User: The target is the HTH-type transcriptional regulator MgrA from Cytophagales, or possibly one domain of it.

Target sequence: MSTLKILVNIRKIVRSLNLESKSIQKDFGLSMTQLLSLNHLLQCEHYQSTHRHLMELLSLNSSTVTGIINRLEKKSLVARLPKSGDKRITYVVLTAKGMKLLEDAPNVLHDRLAKKLGSLSEKEQREVNSSLEIIVSAMEIKEIEASPLLIAGEPLED

Starting binder: MTKEEKERLAELGIKIYLKLYREWGDDPERREAYFAVDKEQIELSDEEFEEFKKRFREELKKR

Folding the sequences together gives this model.
């Protein structure tokens, strides 16, 4: 009974991420990765980030991040602006349309979950993480590199 | 685009650039680039765009 219940819980998590990704694509024309990039910019102190920061955040290579930024810019959701005094450095900045889209988009599961996990006691967080580590070990996937974001699937290709 | 949507976008555009301005100070090239993006996105007339820029200056004085 407990083994089956654990497997069902894992399936619920995976299905939830897939359903959210499909809904976002349908309603906003964005991949989950694109939406999470916009949410990252909103969380930044000055609504800006760099190409390198996005690579680190998303655990994606340079060409993939460039494609994400290009797609967002084509939709007018971000803008590339030079750093004052050094035009070789370009910031990715949220636009008014980008911020408006984030106001209209549903709260992503990642943000809701992160807030609730952060409200747990340190002991509770350790218990949850220990349980997940057992599952990751049992699936033999410890070596898989992953960002701290709940992102399902690969970035959309243009 | 409704008048309310235009007003909200203008409000957001000013909010965003105020944060950039405080980090880096005034940079006419960067300011013009960002305001041009806002003008196009919000479909501001030349008259509306002058009012948008005036609002930015007023908001800057409050801080």
């Amino acid at each position: 009974m407990s083994t089956l219940k654990i497997l069902v819980n894992i399936r619920k998590i995976v299905r939830s991420l897939n359903l959210e990704s499909k809904s976002i694509q349908k309603d906003f024309g964005l991949s989950m990765t694109q939406l999470l990039s916009l949410n990252h910019l909103l969380q930044c102190e000055h609504y800006q980030s760099t190409h390198r920061h996005l690579m680190e955040l998303l655990s994606l290579n340079s060409s993939t991040v460039t494609g994400i930024i290009n797609r967002l810019e084509k939709k007018s959701l971000v803008a590339r602006l030079p750093k004052s005094g050094d035009k070789r450095i370009t910031y990715v900045v949220l636009t008014a349309k980008g911020m408006k889209l984030l106001e209209d988009a549903p709260n992503v599961l990642h943000d809701r979950l992160a807030k609730k996990l952060g409200s747990l006691s340190e002991k509770e967080q350790r218990e949850v993480n220990s349980s997940l580590e057992i599952i990751v070990s049992a699936m033999e996937i410890k070596e898989i590199e992953a960002s701290p974001l709940l992102i399902a699937g690969e970035p959309l290709e243009d | 685009m409704t008048k309310e949507e235009k007003e909200r976008l203008a409000e957001l555009g000013i909010k965003i650039y105020l944060k950039l301005y405080r980090e880096w100070g005034d940079d006419p090239e960067r300011r013009e680039a960002y305001f041009a993006v806002d003008k196009e996105q919000i479909e501001l007339s030349d008259e509306e765009f002058e009012e948008f820029k005036k609002r930015f200056r007023e908001e800057l004085k409050k801080r």

Reply: All structures and effects on binding discussed here are computed predictions, not measurements.

User: In the first trial, can the binder's Gln41 to Glu be regarded as beneficial?

Reply: No, it is predicted to be highly detrimental. Gln41, on helix 2, hydrogen-bonds to the target's Thr95 and Ser76 backbone and rests against Lys97. With Glu, the binder has no reliable placement. Glutamate lacks the amide's hydrogen-bond donor, which may matter more than any attraction to the lysine.

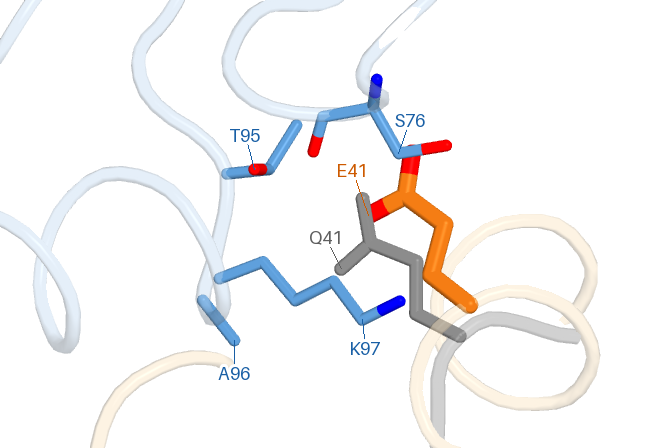
Gln41 to Glu overlaid on the earlier pose near target Ser76, Thr95 and Lys97, with the old side chain gray, the new one orange and target residues blue. Each close-up shows one of several predicted models, with close polar atoms joined by dashes; a bond that most other predictions lack is treated as absent in the text.

User: How would you rate Leu12 to Glu with Ala33 to Val for affinity?

Reply: Strongly negative, as predicted. Leu12, on helix 1, nestles among the target's Ala96, Met99, Lys100 and Glu103, while Ala33, on helix 2, only grazes its Leu81. No dependable pose remains. Burying a charge in leucine's place is a plausible cause, though the valine may contribute.

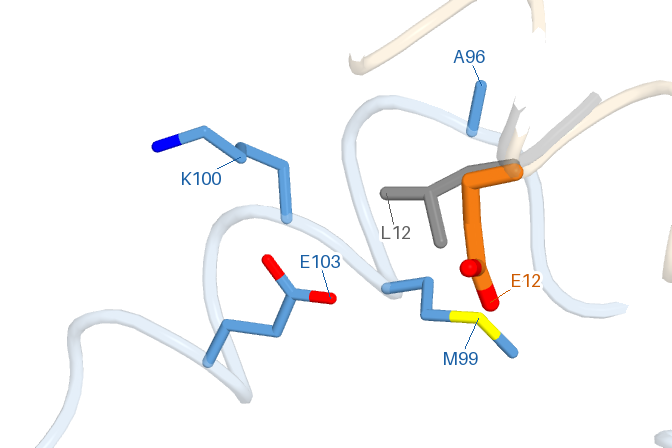
Leu12 to Glu overlaid on the earlier pose, with target Ala96, Met99, Lys100 and Glu103.

User: Is binding lost with Leu12 to Phe?

Reply: Yes, predicted binding declines sharply, and the docking becomes uncertain. Phenylalanine is still hydrophobic, so the site by the target's Ala96 and Met99 seems to care about shape too. A rigid ring may not fit where leucine does.

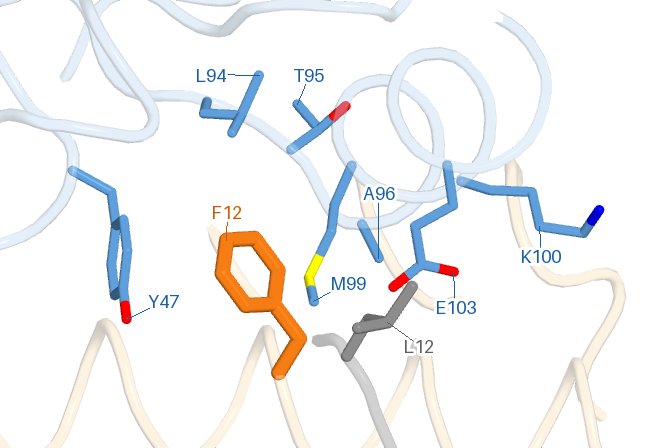
Leu12 to Phe, with target residues including Ala96, Met99, Lys100 and Glu103.

User: Is the Lys15 to Gln variant worse than the baseline?

Reply: Yes, it is predicted to be worse. Lys15, on helix 1, merely brushes the target's Tyr47, yet the variant has no trustworthy pose. So faint a contact doesn't explain the result.

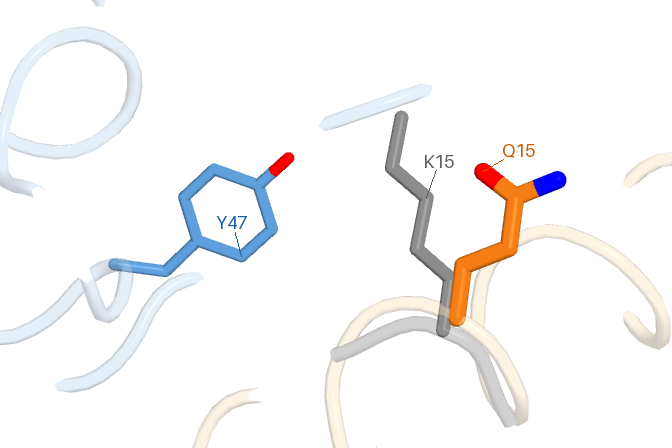
Lys15 to Gln beside target Tyr47.

User: Would Arg30 to Tyr with Gln41 to Glu be beneficial?

Reply: No, the pair is predicted to be very harmful. Arg30, on helix 2, lies against the target's Leu81, and Gln41 bonds to its Ser76 and Thr95, but the variant finds no convincing position. Glu41 does similar damage alone, so this says little about tyrosine.

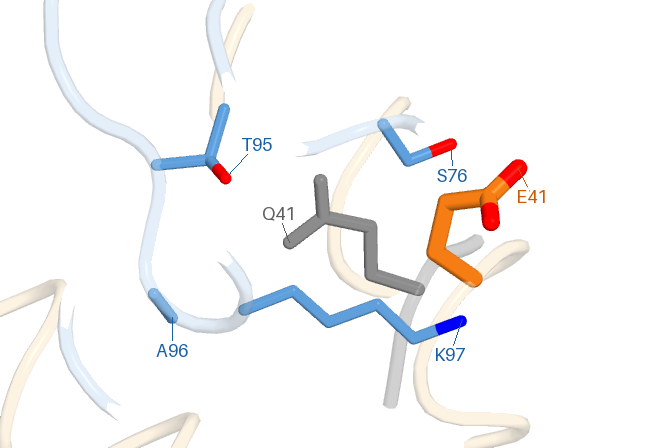
Gln41 to Glu overlaid on the earlier pose, with target Ser76, Thr95, Ala96 and Lys97.

User: Rate Leu12 to Lys with Lys19 to Ile: positive, negative or null?

Reply: Heavily negative, by prediction. Lys19, on helix 1, touches the target's His46 and Tyr47 and makes a backbone hydrogen bond with His46. The variant cannot be placed with confidence. Another Leu12 replacement faring badly suggests that leucine matters, but Ile19 could share the blame.

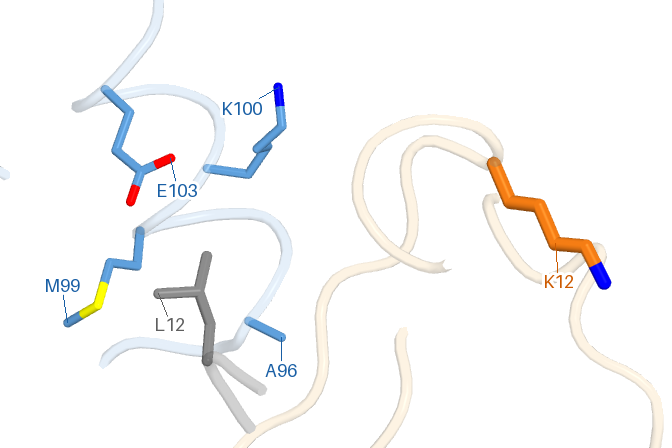
Leu12 to Lys overlaid on the earlier pose, with target Ala96, Met99, Lys100 and Glu103.

User: Is binding lost with Arg8 to His plus Gln41 to His?

Reply: No, it is predicted to be preserved, and the baseline stays. On helix 1, His8 still leans on the target's Lys100 and replaces arginine's salt bridge to Glu103 with a hydrogen bond. His41 bonds to the target's Ser76 but leaves Thr95 and Lys97. Elsewhere, binder Glu23 gains a bond to target Gln48, and binder Arg30 one to the target's Pro82 backbone. Histidine can donate hydrogen bonds, which may be why position 41 tolerates it better than glutamate.

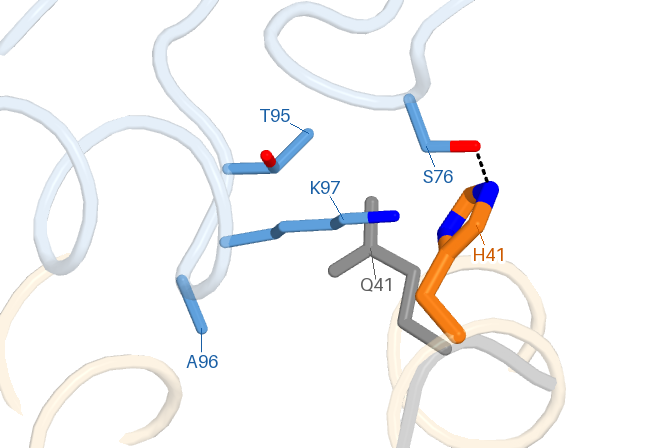
Gln41 to His, with target Ser76, Thr95, Ala96 and Lys97.

User: Does Pro28 to Lys bind worse than the baseline?

Reply: No, it is predicted to bind far better and becomes the baseline. Neither residue, at the start of helix 2, keeps contact with the target. Binder Arg30 gains a bond to the target's Pro82 backbone, but that also appears in the previous trial without a net benefit. The contacts leave the gain unexplained, though removing proline may let the neighbouring loop settle differently.

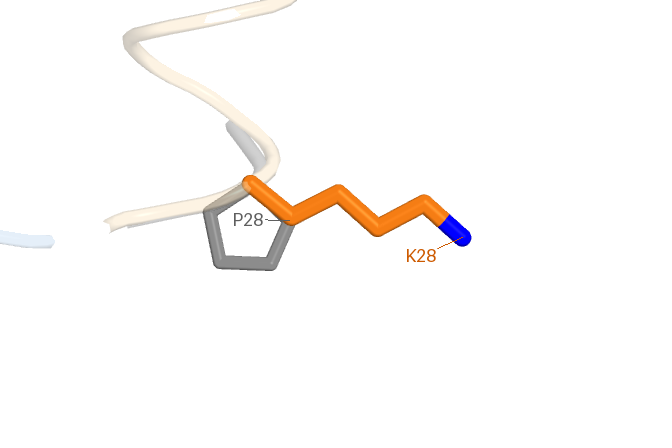
Pro28 to Lys, with no target residue close enough to draw.

User: With Lys28 in place, can Trp24 to Asn be considered beneficial?

Reply: No, it is modelled as detrimental. Trp24, at the end of helix 1, covers the target's Gln48, Lys83 and Tyr91. Asn24 only hydrogen-bonds to Gln48, as binder Arg30 now does too. In this setting, those bonds apparently don't repay the lost packing.

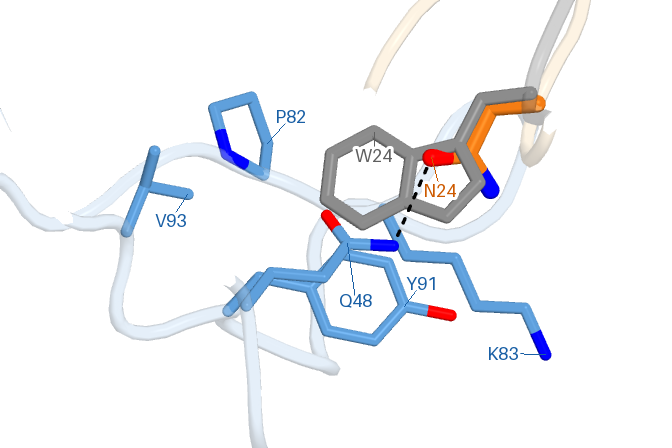
Trp24 to Asn, with target residues including Gln48, Lys83 and Tyr91.

User: How does Ile16 to Val with Glu23 to Asp rate?

Reply: Strongly negative for predicted affinity. Both changes shorten helix 1 side chains. Val16 keeps the target's Tyr47 and Met99 but no longer reaches Thr95. Asp23 stays against the target's His46, while its hydrogen bond moves from there to Gln48. Binder Leu12 and Trp24 also lose touch with target Glu103 and Lys83, respectively. The fit seems looser, but neither change can be singled out.

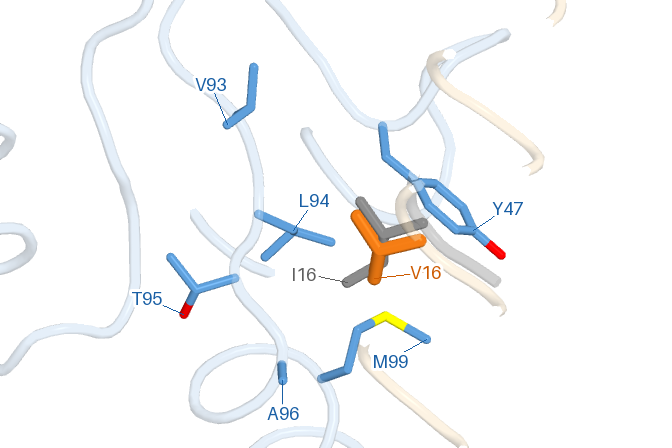
Ile16 to Val, with target residues including Tyr47, Thr95 and Met99.

User: Is binding lost with Arg8 to Glu and Ile16 to Val?

Reply: Yes, it is expected to fall steeply, with no reliable pose. Glu8 puts a negative charge where arginine pairs with the target's Glu103, probably causing repulsion. Val16 again trims the side chain facing the target's Tyr47, Thr95 and Met99, so either change could be responsible.

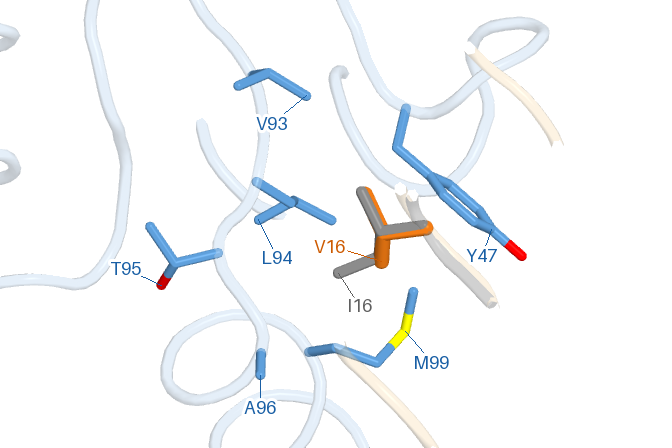
Ile16 to Val, with target residues including Tyr47, Leu94, Thr95 and Met99.

User: Is the variant with Trp24 to Tyr and Gln41 to Glu worse than the baseline?

Reply: Yes, it is predicted to be far worse, and its placement is uncertain. Tyrosine offers a smaller ring where Trp24 meets the target's Gln48, Lys83 and Tyr91. However, Glu41 again removes the amide that bonds to the target's Ser76 backbone, which could suffice.

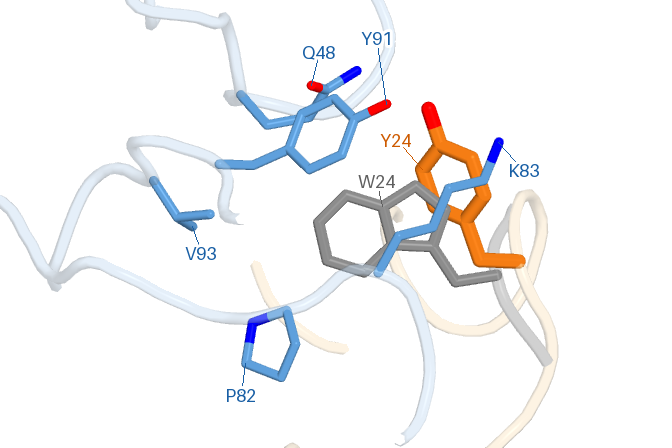
Trp24 to Tyr overlaid on the earlier pose, with target residues including Gln48, Lys83 and Tyr91.

User: Do Arg30 to Ile and Ala33 to Tyr help engage the target?

Reply: No, they are predicted to hurt badly, leaving no credible pose. Isoleucine cannot make Arg30's side-chain bonds to the target's Pro82 and Lys83 backbone, and tyrosine adds bulk where Ala33 skims its Leu81. Crowding or a poor fit against this loop is possible, but the two effects can't be separated.

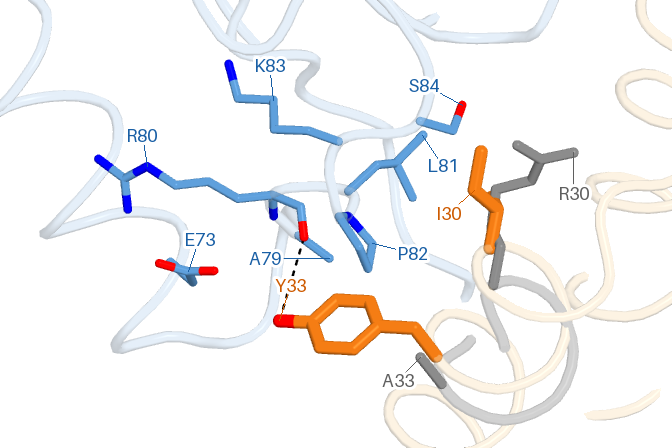
Arg30 to Ile and Ala33 to Tyr, with target residues including Leu81, Pro82 and Lys83.

User: Rate Ile16 to Phe with Glu23 to Gln.

Reply: Negative, most likely, in the prediction. Phe16 keeps isoleucine's partners and adds the target's Ala96, while Gln23 leaves the target's His46 to bond with Tyr47. The binder shifts: its Leu20 and Trp24 gain contacts in the target's Glu45 to Tyr47 loop, but its Arg8 loses target Lys100 and Glu103, and its Leu9 loses Ala96. The larger ring may pry that end of helix 1 away, though Gln23 could contribute.

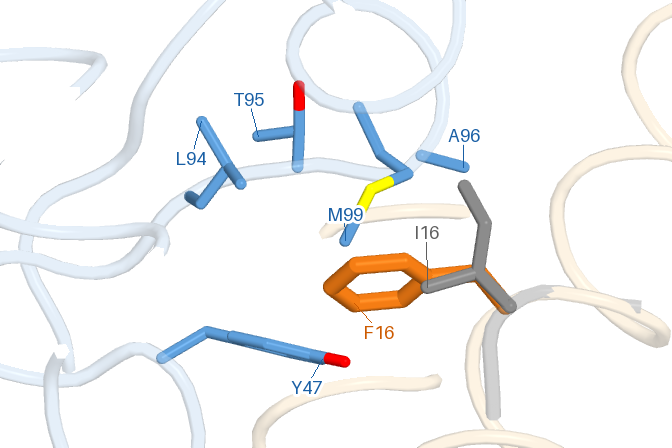
Ile16 to Phe with the old binder overlaid on the new pose, near target Tyr47, Thr95, Ala96 and Met99.

User: Is binding lost with Glu23 to Lys?

Reply: Yes, computed binding declines. Lys23 still touches the target's His46 but lacks glutamate's hydrogen bond to it. Binder Trp24 also loses target Lys83, and binder Arg30 its bond to the Pro82 backbone. The His46 bond may help steady this baseline.

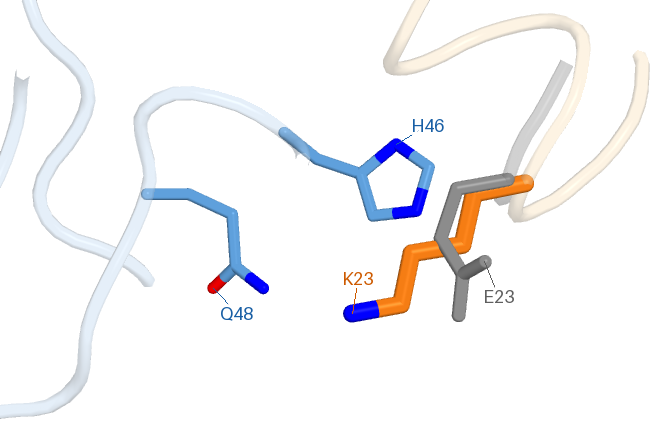
Glu23 to Lys, with target His46 and Gln48.

User: Is Trp24 to Asn with Arg30 to Phe worse than the baseline?

Reply: No, it is predicted to be better, and both changes carry forward. Asn24 trades tryptophan's packing for hydrogen bonds to the target's Gln48 and Lys83. Phe30 gives up arginine's backbone bonds and lies against the target's Leu81, Lys83 and Val93. Binder Asp27 gains a bond to the target's Ser84 backbone, and binder Glu29 and Ala33 reach its Pro82, although binder Lys19 loses its bond with His46. Since Asn24 alone is unfavorable, the ring at 30 may make up for the one removed at 24. Phe30 is not tested alone.

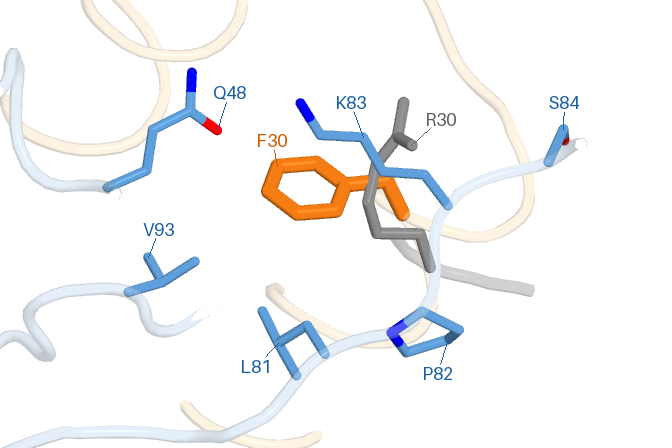
Arg30 to Phe, with target residues including Leu81, Pro82, Lys83 and Val93.

User: Can Glu23 to Lys with Tyr34 to Arg be regarded as beneficial?

Reply: No, the predicted effect is severely detrimental. Lys23 adds a salt bridge to the target's Glu45. Arg34, on helix 2, keeps tyrosine's contacts with the target's Leu81 and Val93 and bonds to its Leu94 backbone. Binder Leu20 and Phe30 gain contacts too, but binder Lys19 loses target His46, and the bonds from Asn24 to target Gln48 and from Asp27 to the target's Ser84 backbone disappear. Those losses, or a charge on a hydrophobic patch, may outweigh the additions.

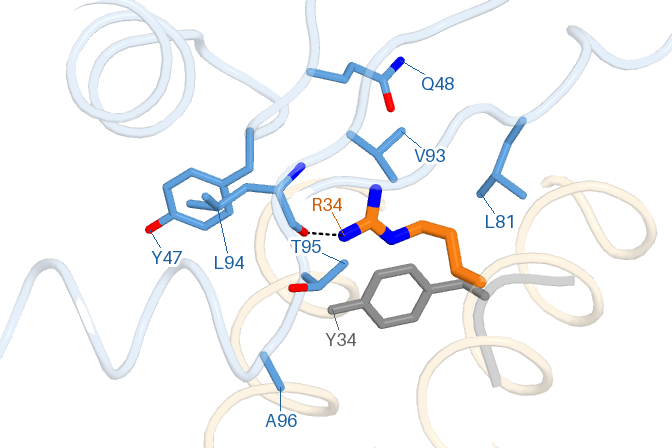
Tyr34 to Arg, with target residues including Leu81, Val93 and Leu94.

User: How would you rate Tyr17 to Gly with Arg22 to Glu?

Reply: Positive, by prediction, and this becomes the baseline. Both sit on helix 1. Position 17 has no lasting target contact either way, while Glu22 reaches the target's His46, which arginine does not. The binder also loses Arg8's contact with target Lys100, Phe30's with Val93 and Gln41's bond to the Ser76 backbone. Glutamate may suit the histidine, but the contacts hardly explain the gain, and neither change earns credit alone.

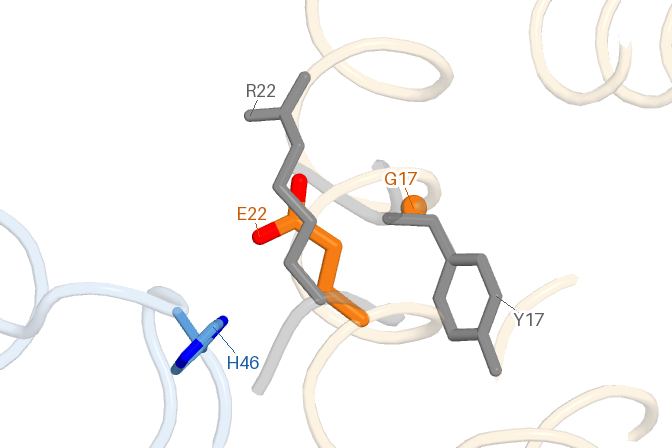
Arg22 to Glu and Tyr17 to Gly, with target His46.

User: Is binding lost with Glu23 to Lys plus Lys54 to Arg?

Reply: No, predicted binding is about the same, so the baseline stays. Position 54, on helix 3, has no steady target contact with either residue. Lys23 touches the target's His46 as Glu23 does, and binder Asn24 loses its packing against target Lys83. Here Glu23 has no hydrogen bond to give up, perhaps explaining why lysine costs less than before.

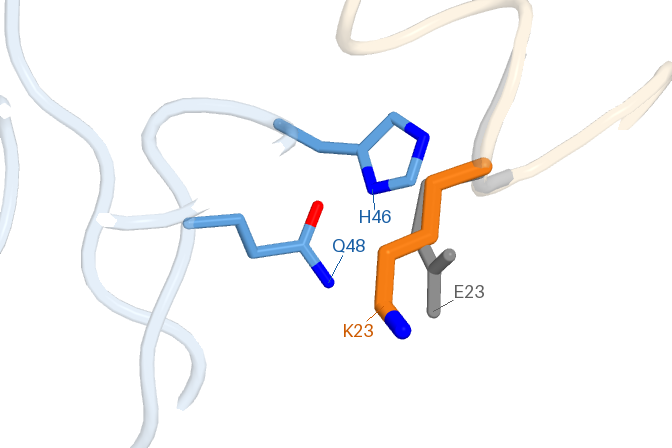
Glu23 to Lys, with target His46 and Gln48.

User: Which design is best overall?

Reply: The one carrying Tyr17 to Gly, Arg22 to Glu, Trp24 to Asn, Pro28 to Lys and Arg30 to Phe. It is predicted to bind far better than the start, with a confidently modelled interface.

Final binder: MTKEEKERLAELGIKIGLKLYEENGDDKEFREAYFAVDKEQIELSDEEFEEFKKRFREELKKR

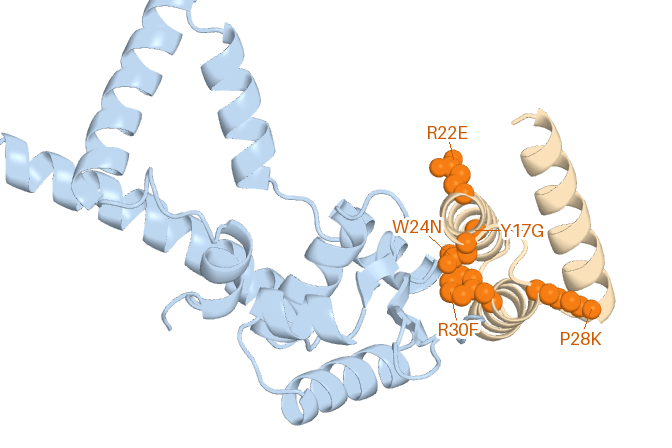
The final complex, with the target pale blue, the binder pale orange and side chains that differ from the start as orange spheres.

User: What does this target want from a binder?

Reply: The predictions favor a well-fitted aliphatic face on helix 1. Binder Leu9, Leu12 and Ile16 cover the target's Ala96, Met99, Lys100 and Tyr47, while Leu20 meets its Gln48 and Val93. On helix 2, they favor binder Phe30 and Tyr34 against the target's Leu81, with Phe30 accompanied by the small, polar Asn24 bonding to target Gln48 and Lys83.

Around this core, they favor hydrogen-bond donors at binder positions 8 and 41, facing target Glu103 and Lys97, respectively. The best design also pairs its Asp27 with target Ser84 and its Glu29 with target Lys87, and sets Glu22 by target His46. Lysine is preferred over proline at binder position 28, despite making no steady contact.

The predictions disfavor the binder's Glu41, Phe12 and Gln15, and Asn24 while Arg30 remains. Charges at 12, resizing Ile16, and Glu8, Tyr33 or Arg34 also look risky, though that evidence comes only from combined changes.